# A minibinder against the acetyltransferase RimI

The starting design was a 92-residue helical minibinder set against RimI, an N-alpha-acetyltransferase from Actinomycetota.

Target: MTADTEPVTIGALTRADAQRCAELEAQLFVGDDPWPPAAFNRELASPHNHYVGARSGGTLVGYAGISRLGRTPPFEYEVHTIGVDPAYQGRGIGRRLLRELLDFARGGVVYLEVRTDNDAALALYRSVGFQRVGLRRRYYRVSGADAYTMRRDSGDPS

Starting binder: EDLEEFARRFYHKFSRLQEVDPFDDEAVDRFLREVLREVAESEEQAEEIREIFLEVVERLREEDEDATMDEVMEEVFREYFGDIYLYFFRGR

A model of the two together, with the target as the first chain:
């Protein structure tokens, strides 16, 4: 397929991307409280946040965002969302997006929530050092799905 | 500290703690003491939030006996922070 030969580049998200992000959210997170455009606009306006997008031929095909917590080191971070267009999944784009967030969070503890039945995401998160630290029952109000809270430590301080 | 930043700190503190049954009075008491000790800026603020929490729990006990702590906290945020709660509770 011609889509498999186009390079995917990662760069900053902007307000122009908010509508497309929301469209992808609606596809990816049916019943799991997908974000509307206003939520992406609010996230992009915050100085505490770092949002990146993956593009193929100018089309946004993935996005991810992380928020920094606290005023002084050591910081804590929270991954707010990661999404990849279904037609582009299985190509390592999610891992590349996640790496960008972890690079931003270098030196800090990172938290996220993930559906308990999302085996692919769980495997990805474990592969980069996240461990399950909690369970949030019926975290997704419409679907009724549970989420794990996962934590990645900053690594050895020495 | 403005209201939005307080809401951010509050959300992040409670969301990092192990979930408790909102209808277990002793577990709730310990949970709220830990959260509010860290985030509340006065005893008056802590008591106001605690009162709202207890009112929400009593209402949900009658309406949804299986309500989770996240569902209770969403209502607490809505009552205390108004529309700011939408920043933390997606589409609910």
């Amino acid at each position: 397929m011609t889509a498999d030969t186009e390079p995917v580049t990662i760069g900053a998200l902007t307000r122009a991307d908010a509508q497309r992000c929301a469209e992808l959210e609606a596809q990816l997170f049916v019943g799991d409280d997908p974000w509307p455009p206003a939520a992406f606009n609010r996230e992009l306006a915050s100085p505490h946040n770092h949002y990146v997008g993956a593009r193929s031929g100018g089309t946004l095909v993935g996005y991810a965002g992380i928020s920094r917590l606290g005023r002084t080191p050591p910081f804590e971070y929270e991954v707010h969302t990661i999404g990849v267009d279904p037609a582009y999944q299985g190509r390592g784009i999610g891992r590349r997006l996640l790496r960008e967030l972890l690079d931003f969070a270098r030196g800090g503890v990172v938290y996220l929530e993930v559906r308990t039945d999302n085996d692919a995401a769980l495997a990805l998160y474990r592969s980069v050092g996240f461990q399950r630290v909690g369970l949030r029952r019926r975290y997704y109000r419409v679907s009724g799905a549970d989420a794990y809270t996962m934590r990645r430590d900053s690594g050895d301080p020495s | 500290e403005d209201l939005e930043e307080f809401a951010r700190r509050f959300y992040h503190k409670f969301s990092r703690l192990q979930e408790v049954d909102p209808f277990d009075d002793e577990a709730v008491d310990r949970f709220l003491r830990e959260v509010l000790r860290e985030v509340a800026e006065s005893e008056e603020q802590a008591e106001e939030i605690r009162e709202i929490f207890l009112e929400v729990v009593e209402r949900l006990r009658e309406e949804d006996e299986d309500a989770t702590m996240d569902e209770v906290m969403e209502e607490v945020f809505r009552e205390y922070f108004g529309d700011i709660y939408l920043y933390f509770f997606r589409g609910r």

The binder's first helix lay across the target's strands, its fourth faced an arginine-rich stretch from Arg136 to Arg141, and its last helix and tail reached target Arg42, Asp33 and Trp35. All structures and binding effects here were computed, and none was measured. Each trial was compared with the parent sequence, the best design up to that point.

## The first and last helices

Trial 1 changed binder His12, which touched target Leu69 and hydrogen-bonded to Glu78, to Tyr, and binder Tyr87, which rested against target Arg42, to Glu. The pair was predicted to be affinity-neutral. The pose shifted, with Tyr12 bonding to target His80 and Glu87 forming a salt bridge with Arg42. The parent stayed.

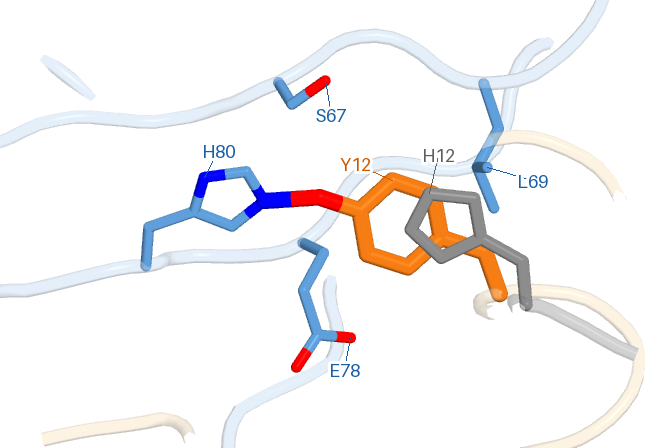
His12 to Tyr near target Leu69, Glu78 and His80, with the old side chain gray, the new one orange and target residues blue. Each close-up shows one of several predicted models, with close polar atoms joined by dashes; a bond that most other predictions lack is treated as absent in the text.

Trial 2 changed binder Tyr87, beside target Arg42, to Leu. This likely disfavored complex formation, by prediction. Leu87 still met Arg42, but binder Arg8 and His12 lost their hydrogen bonds, so the cost may have been indirect.

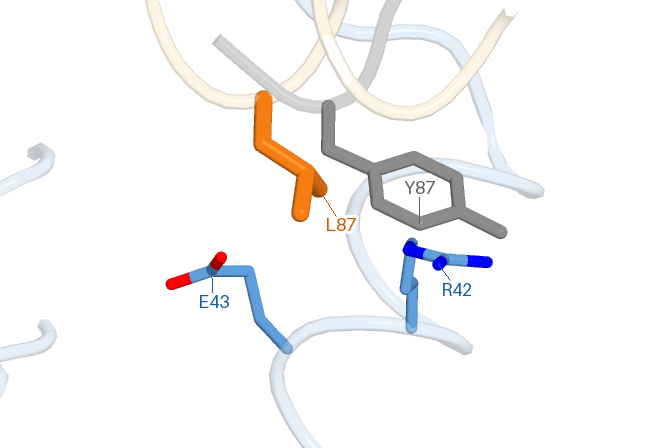
Tyr87 to Leu near target Arg42 and Glu43.

Trial 3 combined binder Arg16 to Pro with Glu71 to Arg. Arg16 had formed salt bridges with target Glu78 and Glu113, and Glu71 with target Arg138. Predicted affinity fell far below the parent's, and the binder could not be placed reliably. Proline can disrupt a helix and Arg71 would face a like charge, so either could have been responsible.

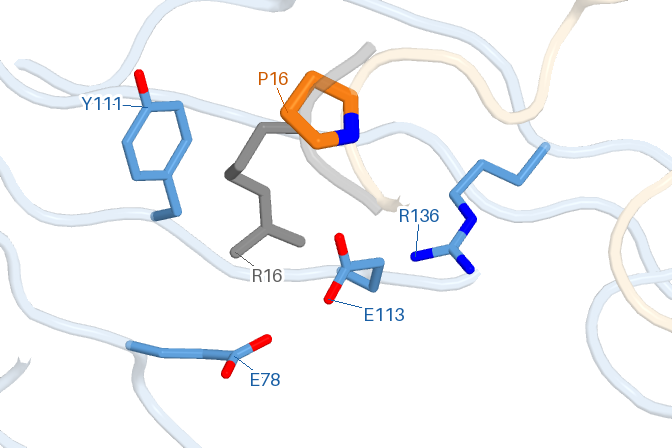
Arg16 to Pro, overlaid on the parent's pose, with target Glu78, Tyr111, Glu113 and Arg136.

## The binder's loops and tail

Trial 4 changed binder Asp64, which only grazed target Arg138, to Tyr. The variant showed better predicted binding and became the parent. Tyr64 made no lasting contact, and although binder Asp66 gained a salt bridge with target Arg137, hydrogen bonds were lost too. The contacts did not clearly explain the gain.

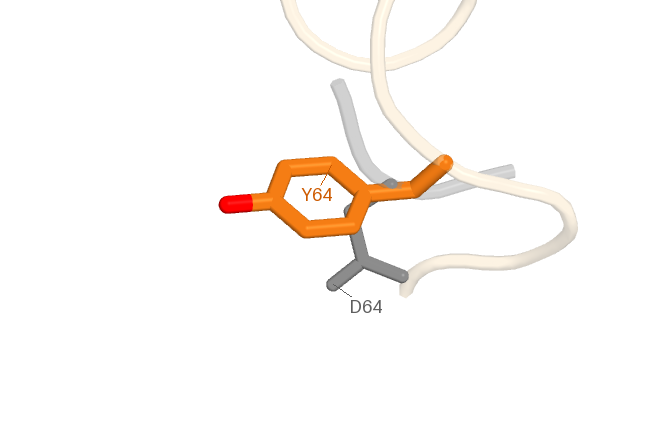
Asp64 to Tyr, with the old binder overlaid on the new pose and no target residue close enough to draw.

Trial 5 took binder Arg90 to Trp and Arg92 to Leu. Both had bonded to the backbone of target Asp33, and Arg92 also paired with target Glu25. Here the mutations lowered predicted binding. Trp90 moved against target Arg141 and Leu92 found no stable partner, suggesting that the tail needed its polar anchors.

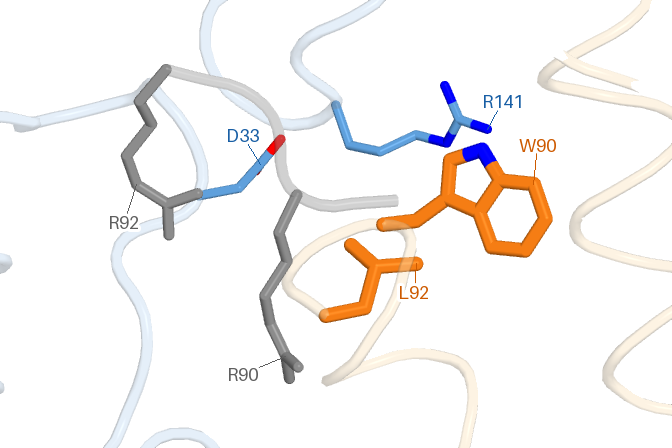
Arg90 to Trp and Arg92 to Leu near target Asp33 and Arg141, with the old binder overlaid on the new pose.

## The target's strands and arginines

Trial 6 changed binder Arg9 to Tyr, Tyr64 to Gly and Asp66 to Glu. Arg9 had sat near the like-charged target Arg71, Tyr64 had been free, and Asp66 had paired with target Arg137 and Arg138. The set was predicted to enhance affinity and was carried forward. Tyr9 lay against target Gly70, while Gly64 and Glu66 held no contact. Relief of charge repulsion was a plausible cause, though it was not tested alone.

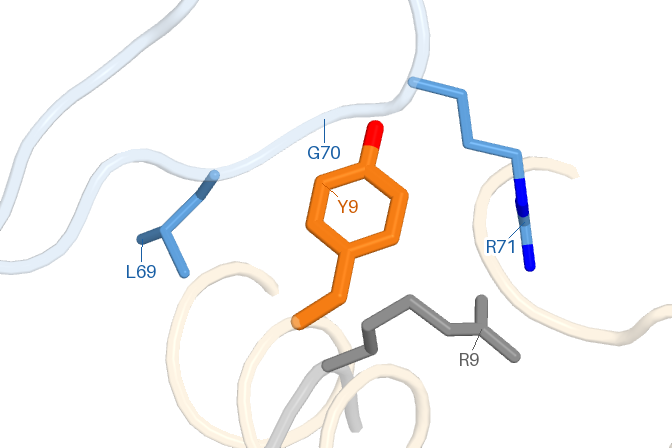
Arg9 to Tyr near target Leu69, Gly70 and Arg71.

Trial 7 changed binder His12 to Asn, Ser15 to Leu and Glu41 to Asp. His12 had bonded to target Glu76 and Glu78, Ser15 had brushed target Glu113 and Arg136, and Glu41 had paired with target Arg71. The combination was predicted to disfavor complex formation strongly. Leu15 met Arg136 and Asp41 kept its salt bridge, but Asn12 lost target Glu76 and Tyr111, perhaps being too small to span the site.

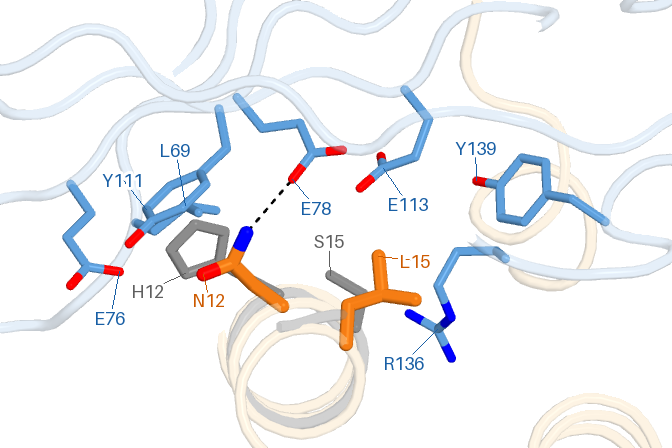
His12 to Asn and Ser15 to Leu among target Leu69, Glu76, Glu78, Tyr111, Glu113 and Arg136.

Trial 8 changed only binder Glu71, the salt-bridge partner of target Arg138, to Thr. Predicted affinity diminished relative to the parent. Thr71 made no persistent contact, presumably lacking both the reach and the charge.

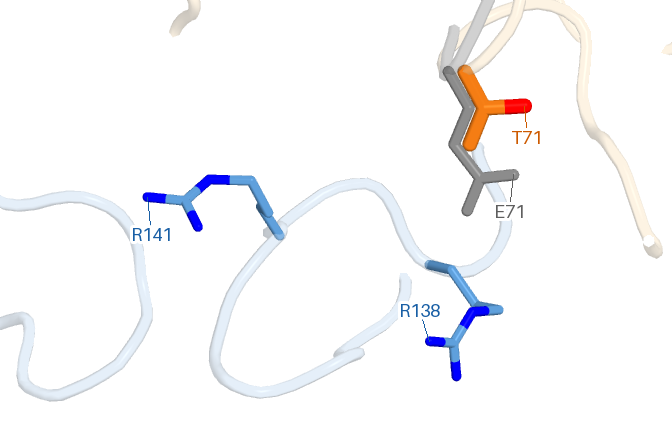
Glu71 to Thr near target Arg138 and Arg141.

Trial 9 changed binder Gln18 to Ala, Ile84 to Glu, Tyr85 to Leu and Phe88 to Leu. Gln18 had skimmed target Gly134 and Leu135, Ile84 and more faintly Tyr85 had touched target Arg42, and Phe88 had grazed target Glu43 and Tyr139. The variant showed better computed binding and became the parent. Ala18 settled against target Arg136, Leu85 met Arg42, and Leu88 remained peripheral. Glu84 and binder Glu4 both gained salt bridges with Arg42, which may have helped, although no mutation was isolated.

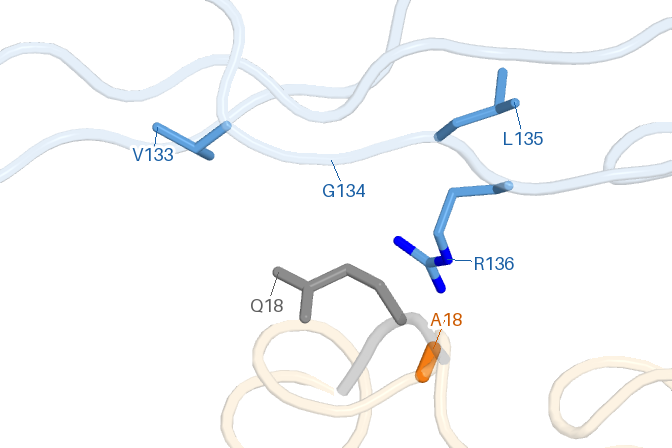
Gln18 to Ala near target Val133, Gly134, Leu135 and Arg136.

## The tail and the target around Trp35

Trial 10 changed binder Arg78, which had no regular partner, to Trp, and binder Arg92, then against target Thr81 and Tyr140, to His. Here predicted binding held about steady, and the parent stayed. Trp78 remained free, while His92 bonded to target Glu25 and nestled among Phe29, Pro34 and Trp35. Why these added contacts brought no gain was unclear.

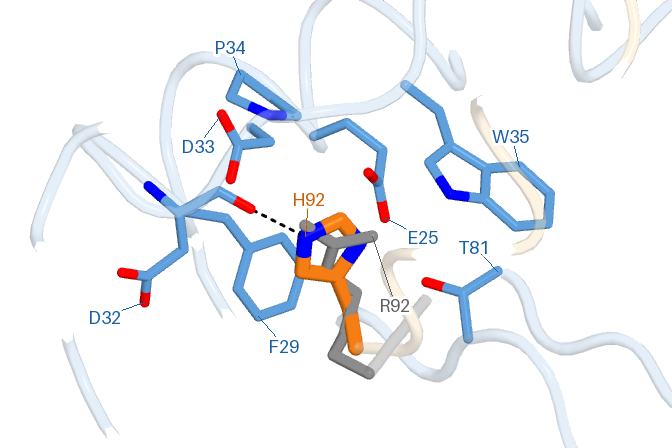
Arg92 to His among target Glu25, Phe29, Pro34, Trp35 and Thr81.

Trial 11 changed binder Arg8 to Leu, Ala18 to Leu and Arg90 to Tyr. Their respective target partners had been Glu43, through a salt bridge, Arg136 and Asp33. The set was predicted to reduce affinity sharply. Leu8 touched target Leu69, Leu18 stayed on Arg136, and Tyr90 spread over target Asp33, Trp35 and Pro36. These contacts apparently could not offset losing the salt bridge and binder Glu19's packing against target Gly134 and Leu135.

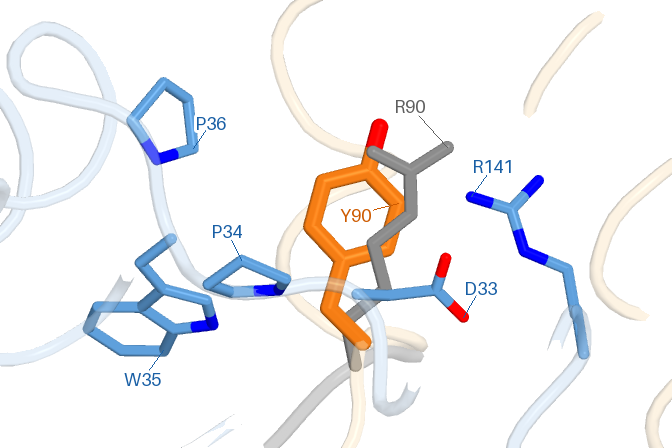
Arg90 to Tyr near target Asp33, Trp35, Pro36 and Arg141.

Trial 12 combined binder Arg8 to Leu, Tyr87 to Val and Arg92 to His. Arg8 and Tyr87 had both bonded to target Glu43, with the ring also covering Trp35, Ala39 and Arg42, while Arg92 touched target Thr81 and Tyr140. The mutations were expected to disfavor complex formation. His92 again reached target Glu25, but Leu8 made only glancing contacts and Val87 met just Trp35 and Pro36. Losing both bonds to Glu43 was a likely cost.

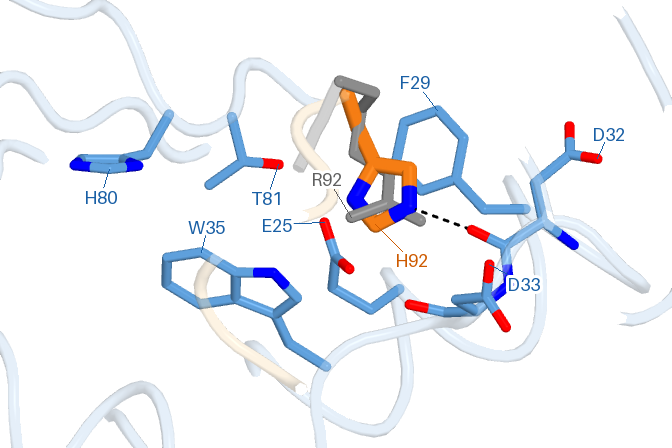
Arg92 to His near target Glu25, Phe29, Asp33, His80 and Thr81.

## The first helix and the charged rim

Trial 13 changed binder His12 to Tyr, Glu71 to Gln and Arg90 to Asn. His12 had bonded to target Glu76 and Glu78, Glu71 had paired with target Arg138, and Arg90 had touched target Asp33. Predicted affinity dropped below the parent's. Asn90 stayed with Asp33, Tyr12 kept Glu76 but lost Glu78, and Gln71 moved to target Arg141. As in trial 8, the missing salt bridge at position 71 probably contributed.

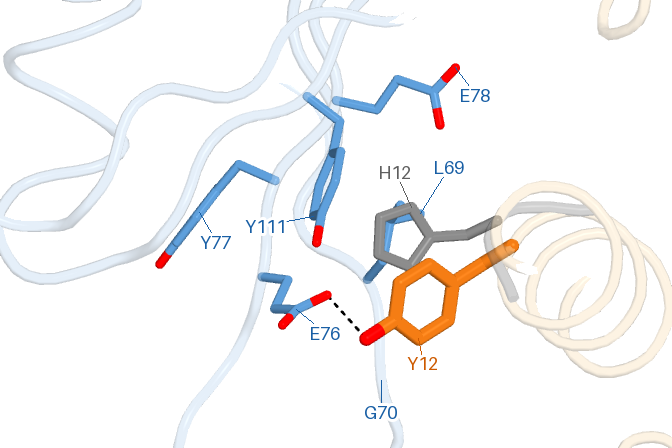
His12 to Tyr near target Leu69, Glu76, Glu78 and Tyr111.

Trial 14 changed binder Glu4, paired with target Arg42, to Asp, and binder Arg33, which had no consistent contact, to Glu. The variant showed better predicted binding and was kept. Asp4 preserved the salt bridge and Glu33 stayed free, while binder Glu5 and Arg8 gained hydrogen bonds to target Ser46 and the Arg42 backbone. The shorter acid may have reseated the helix, or the added negative charge may have suited the target's arginines.

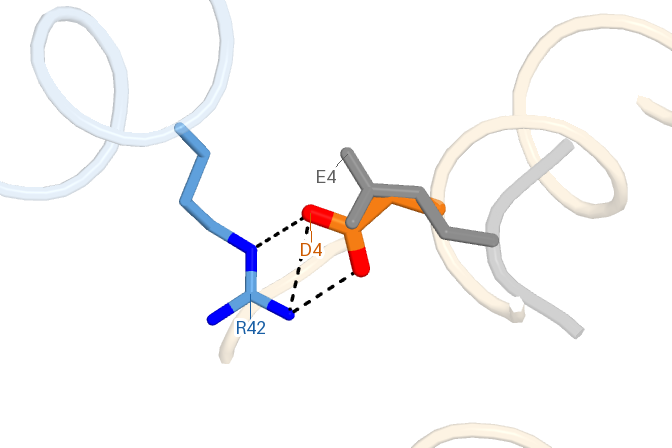
Glu4 to Asp beside target Arg42.

Trial 15 changed binder Glu19, bonded to the backbone of target Leu135, to Asp, and binder Thr68, against target Arg137, to Phe. Here the pair lowered predicted binding. Phe68 covered Arg137 and Arg138, but Asp19 seemed too short to keep its bond, and the newly gained hydrogen bonds of binder Glu5 and Arg8 disappeared.

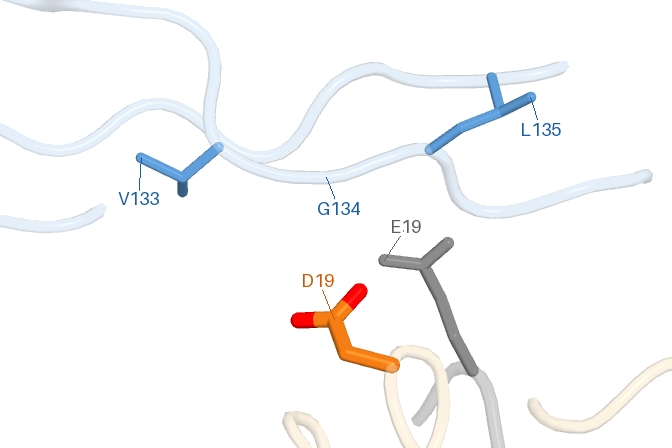
Glu19 to Asp near target Val133, Gly134 and Leu135.

## What the target wants

The best design came from trial 14, and its predicted binding was far better than the start's, with a confidently modelled interface. It carried Asp4, Tyr9, Ala18, Glu33, Gly64, Glu66, Glu84, Leu85 and Leu88.

Final binder: EDLDEFARYFYHKFSRLAEVDPFDDEAVDRFLEEVLREVAESEEQAEEIREIFLEVVERLREEGEEATMDEVMEEVFREYFGDELLYLFRGR

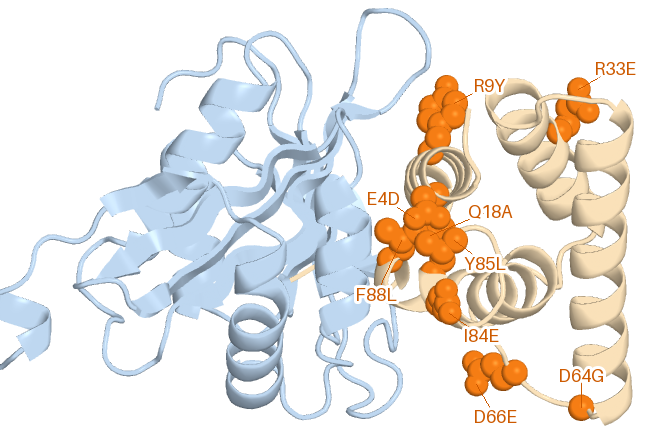
The final complex, with the target pale blue, the binder pale orange and side chains that differ from the start as orange spheres.

The predictions favored matching the target's charges patch by patch. Acids at binder positions 4 and 84 met target Arg42, and those at 70, 71 and 74 met Arg136, Arg138 and Arg141, with Glu71 the best supported. Binder Arg8, His12 and Arg16 answered target Glu43, Glu76, Glu78 and Glu113, while Arg90 and Arg92 held Asp33 and Glu25. An uncharged ring suited binder position 9, beside target Arg71, and Tyr87 offered both a broad face for target Trp35 and a hydrogen bond to Glu43.

The predictions argued against removing the acid at binder position 71 or putting an aliphatic side chain at 87. Less certainly, since these came in combinations, they disfavored proline at 16, a shorter acid at 19, and trading the arginines at 8, 90 and 92 for hydrophobic bulk.